A tryptophan sits on a helix of gamma-glutamyl-hercynylcysteine sulfoxide hydrolase from Streptosporangiales, in a patch that mixes aromatic, aliphatic and acidic side chains. This enzyme is the target, and the binder is a 125-residue nanobody. Every structure and outcome here is a computational prediction, and nothing is measured.

Target sequence: MCRHLGYLGDSRTLHELLFAPEYGLLTQAYAPRMNRSNILNADGFGAGWYDAARDAPVRYRRAQPMWTDLSFADVADVVRTRCAVAAVRSATVGFPVDESCAQPFTDGQRLFSHNGAVEGFAGVEAKLRELAGDLSPVPDARAPVDSALLFAMAAAAWRTGASLGEGLAHVVRSVTPLTGGRFNLLATDGTRLAATTWGDTLFVRSGPGVVIASEPYDDEPGWEEVPDRSLVTAGPGGVGISPI

Starting nanobody: EVQLVESGGGLVQPGGSLRLSCAASGFTVNRKPMAWFRQAPGKEREGVSGILEAIGIIYYADSVKGRFTISSDNAKNTVYLQMNSLRPEDTAVYYCARAKGFFRGRLLEEEFAYWGKGTLVTVSS

Structure prediction before any mutation:
Amino acid sequence: MCRHLGYLGDSRTLHELLFAPEYGLLTQAYAPRMNRSNILNADGFGAGWYDAARDAPVRYRRAQPMWTDLSFADVADVVRTRCAVAAVRSATVGFPVDESCAQPFTDGQRLFSHNGAVEGFAGVEAKLRELAGDLSPVPDARAPVDSALLFAMAAAAWRTGASLGEGLAHVVRSVTPLTGGRFNLLATDGTRLAATTWGDTLFVRSGPGVVIASEPYDDEPGWEEVPDRSLVTAGPGGVGISPI
Amino acid sequence: EVQLVESGGGLVQPGGSLRLSCAASGFTVNRKPMAWFRQAPGKEREGVSGILEAIGIIYYADSVKGRFTISSDNAKNTVYLQMNSLRPEDTAVYYCARAKGFFRGRLLEEEFAYWGKGTLVTVSS
């Protein structure tokens, strides 16, 4: 369970994306406006981004509240990117507070975040592991948390040729017949964003660039709420929203 | 609209006390980083004290530790600065400010977006 944000657009600092907005992801860690289950996302955080010097995404994750990491705040002033995913975590009861459980997850090309929980996870875990298949291509999916299996399922679909958005929709369609829960998924491949809504809020702002976020990070005009049970895709051709 | 209105400044003798108030509107004070800054004549504006009550963070500049106390009252949407054992070097215009969205371990002026007009404190015999 968390708040998460995806960005695709012109070069921006992580500071501009995460810290500078009046209700940015940092503020959402201790004062979210739309988080329904609790008021603190203090069980870790992470950011993943793409840099021209590397083929794979760069990632920073910690098992501590985002507001306590002053070194990351300094680094964020000078890290620039055209594409990022970031999240702040509130751990579901029964899962550890551990760096391996902080999001985003990566398969070496993509970044993935799940905002929500798999209801009755112990009762469906074996089935989710069958659907996830071989985890050796995705070491991050070994994290001891329900979201890691959802990531493994998305990564498996992507390996078989699904688009970024199709992979997320596949996960939601595969899990929702088995159990309840909240399945707001967010992913990027460095050139596109995709997200789903299933049980929590999601907002999109287009231009300049695209932001997909659990809640608006400011009160400026242009934020559009995504209907529940939707797939969002964003890329060079614009933003699309369709039913799952 | 965010507004911050300071009050409580005045003339006081060395060793005296004053309590400054910052009445806020357009947001809730206990959920945003709030701070007092001051600017003495001919000097740069400097951070004095800060508070983010929602997560229990309080900061004091070394020059005021043990003498000044920052607090807030959510019912009145007001931040206070209790200034005790005042010294001539505390003479300044005191400003209330609200941060954009984060609070580091010291007060950096560029991280604050909303400012009051200030209230003058003069410590003199």

Numbering runs sequentially along each chain, without an antibody scheme. Each step makes two replacements in the current lead, the best nanobody so far, and is compared with it.

Step 1 is G101R/G105S, both in CDR3. The starting design has no reliable pose, so neither glycine has known partners. The predicted effect is negative. The variant is just as hard to place, leaving no contacts to explain the decline.

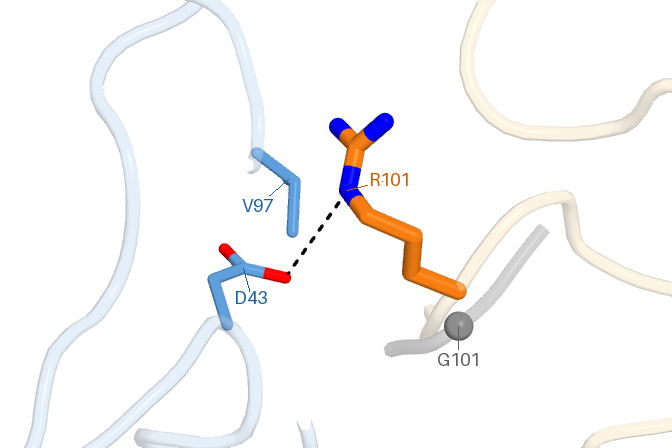
G101R near target D43 and V97, with the old binder laid onto the new pose, the old residue in gray, the new one in orange and the target in blue. These views use one predicted model apiece and draw its polar contacts as dashes; the text counts only contacts that most of the models share.

Step 2 makes K100I/G105K in CDR3, again at positions without assignable contacts. Here the predicted effect is positive, and the variant becomes the current lead. A pose emerges in which I100 grazes target H15, F19 and T27, while K105 has no lasting partner. Isoleucine may suit this partly nonpolar surface, or losing a glycine may steady the loop.

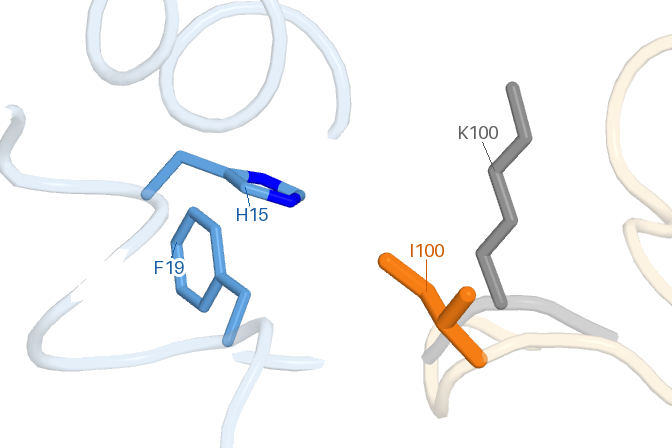
K100I beside target H15 and F19, with the old binder laid onto the new pose.

Step 3 tries R31T/E111D. In CDR1, R31 hydrogen-bonds to the backbone of target A31 and P32 and rests against target A31 and R33. In CDR3, E111 brushes target L70. The pair has a negative predicted effect, and the pose becomes uncertain. Threonine is probably too short for the hydrogen bonds arginine makes in this arrangement, though E111D may contribute.

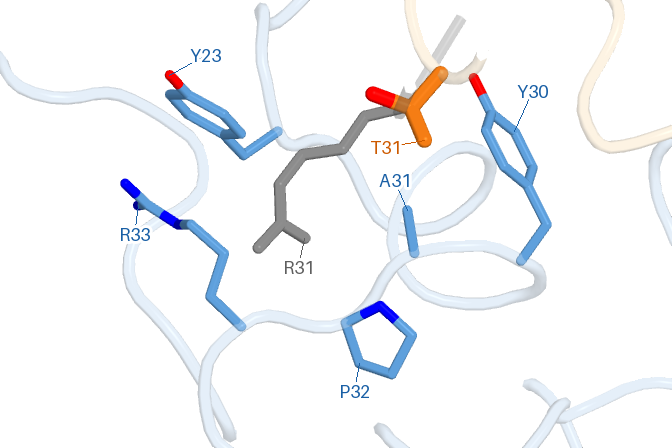
R31T with target Y30, A31, P32 and R33.

Step 4 is F27N/F102V. F27 in CDR1 only skims target E22 and Y23, whereas F102 in CDR3 lies among target F19, L26, W67, D69, L70 and A73. The predicted effect is strongly negative, with no dependable pose. Valine likely fills too little of this largely hydrophobic hollow, and losing F27 could also disturb the shape of CDR1.

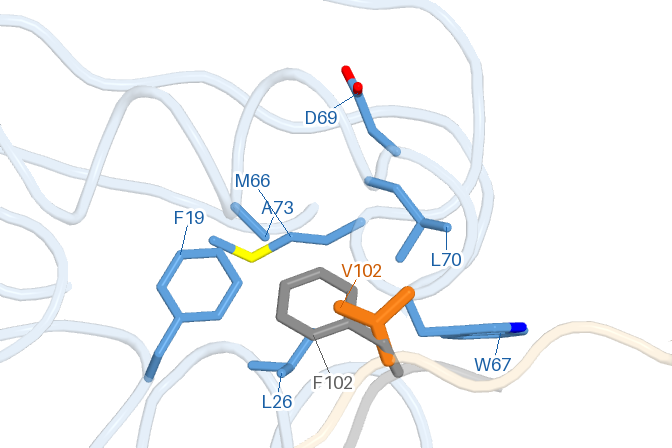
F102V among target F19, L26, W67 and L70.

Step 5 combines L52T/G101Y. L52 in CDR2 leans on target Y30, and the backbone of G101 hydrogen-bonds to the same tyrosine. A large negative effect is predicted, and the nanobody cannot be placed reliably. Threonine offers the ring less nonpolar surface, while tyrosine may crowd a spot where the backbone comes close to the target.

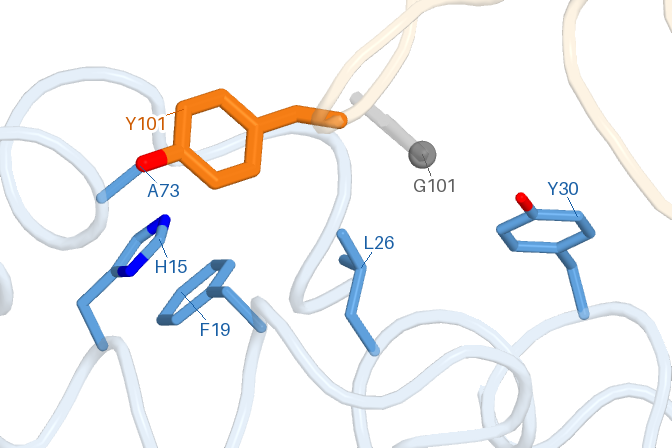
G101Y near target F19, L26 and Y30.

Step 6 brings I55V/F103P. I55 in CDR2 contacts target L40 and W67, and F103 in CDR3 shares a backbone-to-backbone hydrogen bond with target W67. The predicted effect is positive, so both replacements are carried forward. The pose shifts: V55 lies against target Y30 and W67, and P103 has no persistent contact. F102 gains a backbone-to-backbone hydrogen bond with target F19, and R104 settles against target H15. Nanobody R31 trades its hydrogen bonds to target A31 and P32 for one to the backbone of target Y30, and leaves target R33. Proline restricts the backbone and may favor this new seating, but its share cannot be separated from valine's.

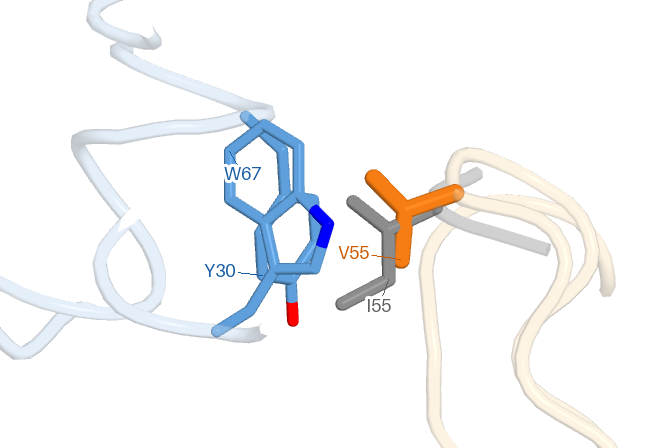
I55V beside target Y30 and W67, with the old binder laid onto the new pose.

Step 7 makes R98G/G101Y in CDR3. R98 forms a salt bridge with target E22, and G101 now runs lightly along target F19, A20, P21 and E22. The prediction shows a large negative effect and no clear pose. Glycine cannot supply the charge pair, and a tyrosine at 101 may again lack room.

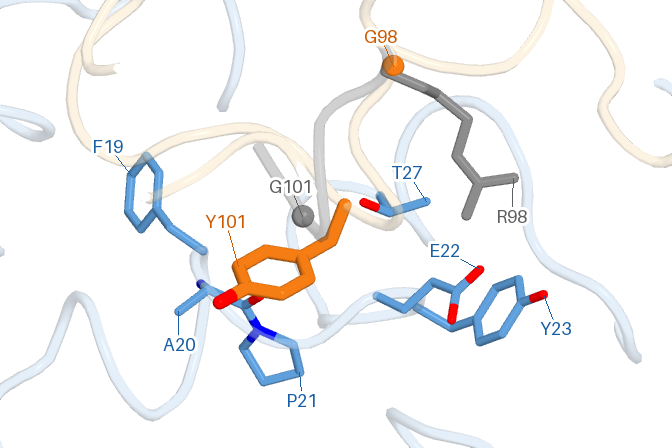
R98G/G101Y laid onto the earlier pose, with target F19, A20, P21 and E22.

Step 8 is M34V/I100R. M34 in CDR1 has no regular target partner, and I100 makes glancing contact with target A20 and E22. With a positive predicted effect, this variant takes over as the current lead. V34 stays out of the interface, and R100 packs against target E22. Nanobody K32 exchanges its salt bridge with that glutamate for a hydrogen bond to its backbone. A long, positive side chain plausibly suits this acidic spot, although V34 could help from within the fold.

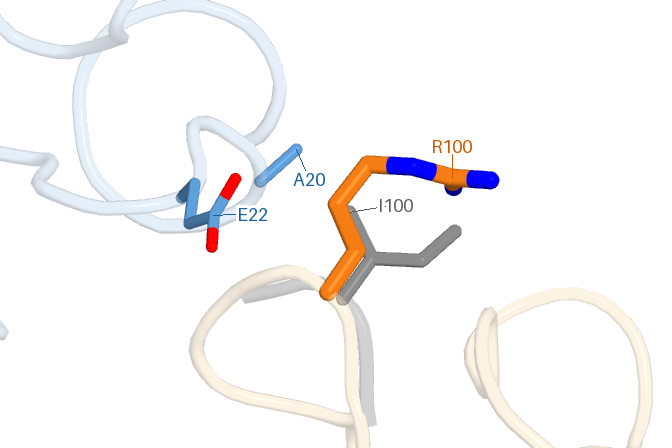
I100R beside target A20 and E22.

Step 9 tests L52F/G101I. L52 still rests on target Y30, and G101 still skirts the target stretch from F19 to E22. The predicted effect is negative by a wide margin, and the pose is no longer trustworthy. Both replacements add bulk, so either may keep the surfaces from closing.

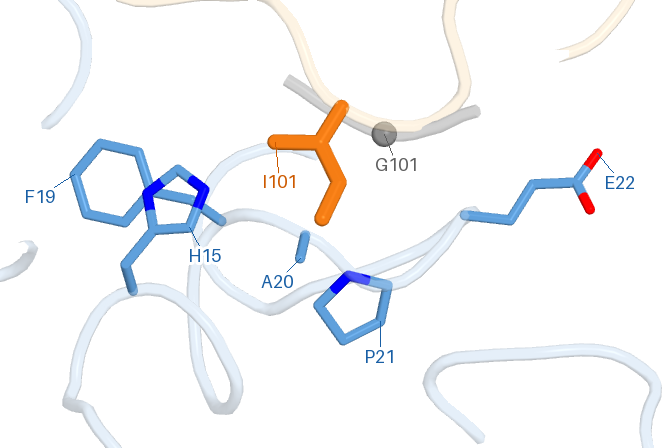
G101I laid onto the earlier pose, with target H15 and F19 through E22.

Step 10 pairs K32E/F102I. K32 hydrogen-bonds to the backbone of target E22 and lies against target Y23. F102 has its backbone bond to target F19 and nestles among target F19, L26, Y30 and W67. Together they have a strongly negative predicted effect, leaving no convincing pose. E32 would bring like charges together near target E22, and isoleucine, though hydrophobic, lacks the broad face of an aromatic ring.

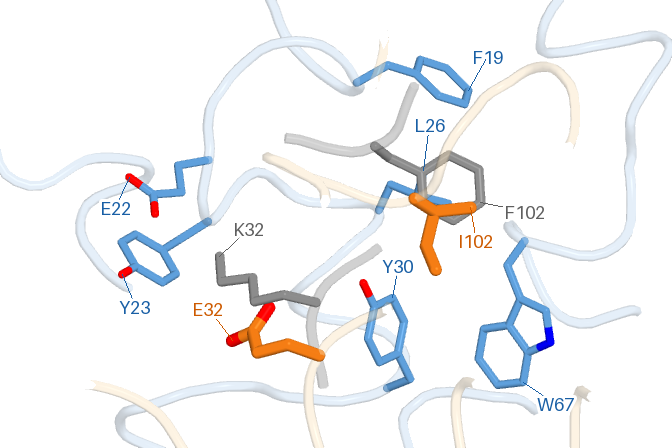
K32E/F102I with target F19, E22, Y23, L26, Y30 and W67.

Step 11 is L52I/R98K, at the leucine that contacts target Y30 and the arginine that pairs with target E22. The predicted effect is large and negative. Yet I52 still meets the tyrosine and K98 keeps the salt bridge, so the contacts do not explain the result. Exact side-chain shape may matter at one or both positions.

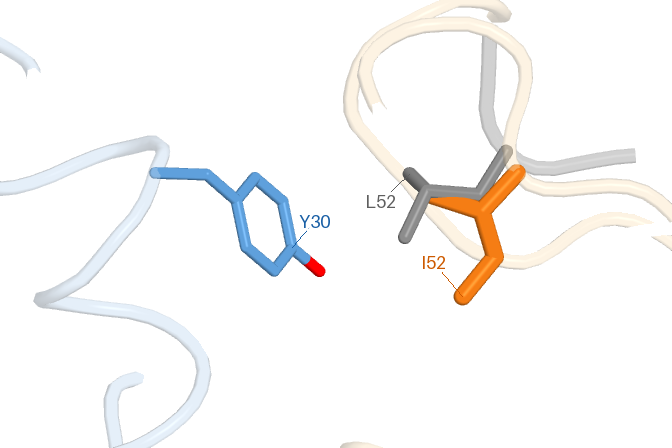
L52I beside target Y30.

Step 12 makes K105R/E111D in CDR3. K105 has no consistent partner, and E111 just reaches target H15. This time the predicted effect is positive, and both replacements enter the current lead. R105 lies along target L70 and forms a salt bridge with target D74, while D111 keeps the faint contact. Nanobody I57 gains packing on target W67, and R104 loses a hydrogen bond to target H15. Arginine's reach and broad charged tip are a likely source of the gain, though K105R is not tested alone.

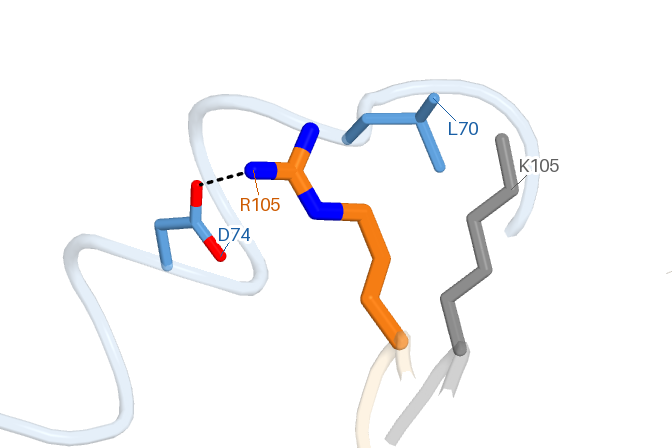
K105R with target L70 and D74.

Step 13 tries N30S/R106K, in CDR1 and CDR3. Neither original residue has a stable target contact. The predicted effect is essentially neutral, and the current lead stays. The new residues find no partners either, which probably explains the tolerance.

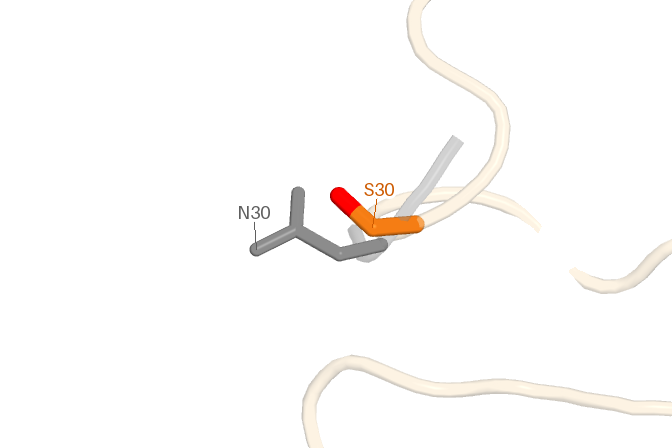
N30S, with no target residue close enough to be drawn.

Step 14 is R31T/R106K. Nanobody R31 now only rests on target A31, and R106 has no steady partner. Little change is predicted, and neither replacement is kept. T31 lightly touches target Y30 and A31, and K106 remains free. The contrast with step 3 suggests that R31 matters less once it no longer makes hydrogen bonds, although the accompanying replacement also differs.

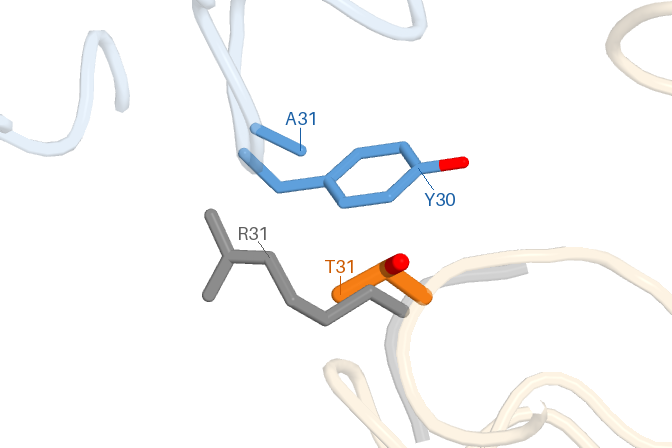
R31T beside target Y30 and A31.

Step 15 combines R98H/G101R, at the salt bridge to target E22 and the glycine bordering target F19 through E22. The predicted effect is sharply negative, and no reliable pose remains. Histidine is shorter than arginine and mostly uncharged. An arginine at 101 evidently does not compensate, perhaps because it has no room.

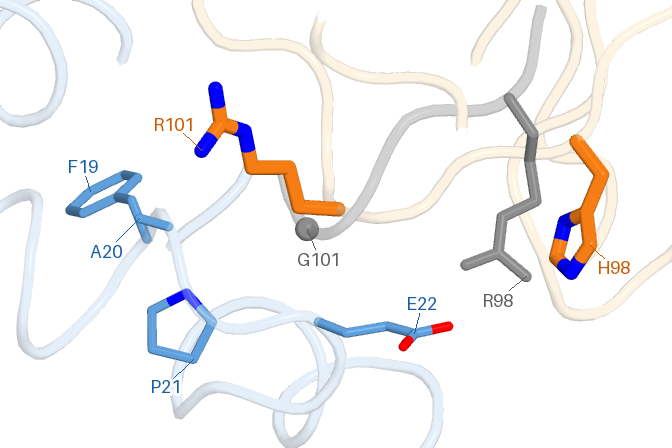
R98H/G101R with target F19, A20, P21 and E22.

Step 16 makes G101I/R104Y. G101 lies beside the same target stretch, while R104 packs against target H15 and D77 and forms a salt bridge with the aspartate. Their predicted effect is heavily negative, with the placement in doubt. Tyrosine gives up the charge pair, and isoleucine may crowd position 101, as suspected in step 9.

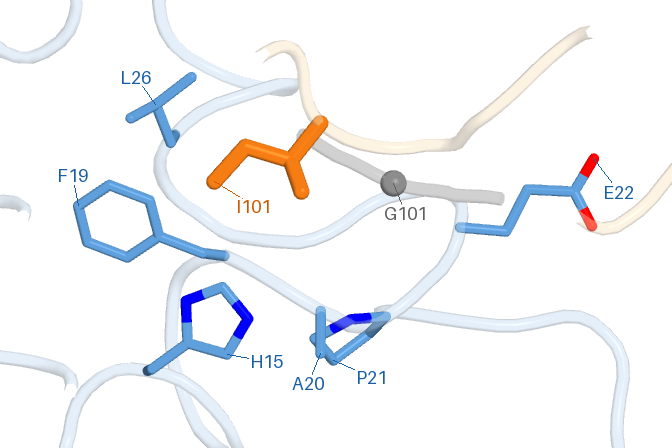
G101I laid onto the earlier pose, with target H15, F19 through E22 and L26.

Step 17 is V55S/F102R. V55 contacts target Y30 and W67, and F102 sits against target F19, L26 and W67 while keeping its backbone bond to target F19. A strongly negative effect is predicted, and the pose loses definition. Serine offers the rings little nonpolar surface, and arginine would have to bury a charge among hydrophobic residues.

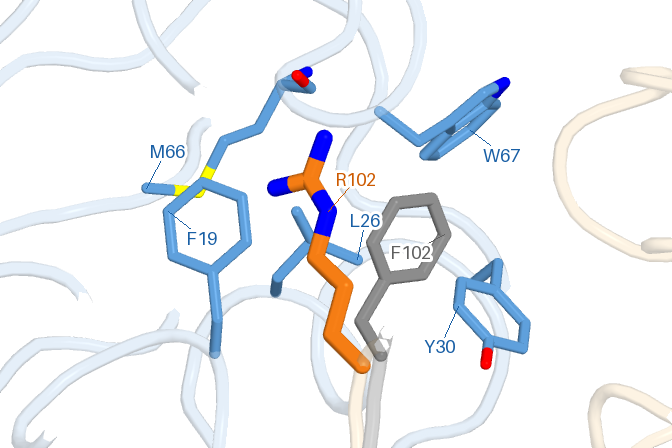
F102R laid onto the earlier pose, with target F19, L26, Y30 and W67.

The best design overall comes from step 12 and differs from the start by M34V/I55V/K100R/F103P/G105R/E111D. It is predicted to be far better than the starting nanobody, with moderate confidence in its interface.

Final nanobody: EVQLVESGGGLVQPGGSLRLSCAASGFTVNRKPVAWFRQAPGKEREGVSGILEAVGIIYYADSVKGRFTISSDNAKNTVYLQMNSLRPEDTAVYYCARARGFPRRRLLEEDFAYWGKGTLVTVSS

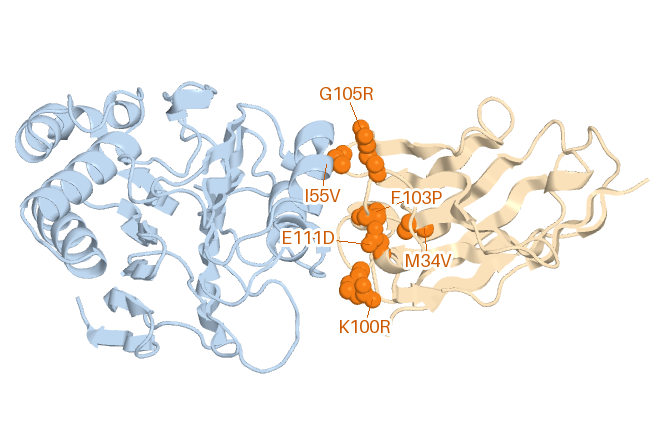
The final complex, with the target in pale blue, the nanobody in pale orange and side chains that differ from the start as orange spheres.

For this target, the predictions favor a hydrophobic center flanked by positive charges. Nanobody F102 supplies an aromatic ring to target F19, L26 and W67, along with a backbone hydrogen bond to target F19. In CDR2, L52, V55 and I57 cover target Y30 and W67 with aliphatic side chains. On one flank, R98, R100 and K32 meet target E22 through a salt bridge, packing and a hydrogen bond to its backbone. On the other, R104 pairs with target D77 beside H15, and R105 with target D74 beside L70. The favored CDR3 keeps glycine at 101 and carries proline at 103, while nanobody positions 30, 31 and 106 tolerate the replacements tried in the final pose.

The predictions argue against bulk at nanobody position 101, aliphatic or charged residues at 102, serine at 55, an acid at 32, loss of the charge at 104, and even conservative replacements of L52 and R98 together. All of these come in pairs, so the warnings are firmest where different pairings agree, at positions 52, 98, 101 and 102.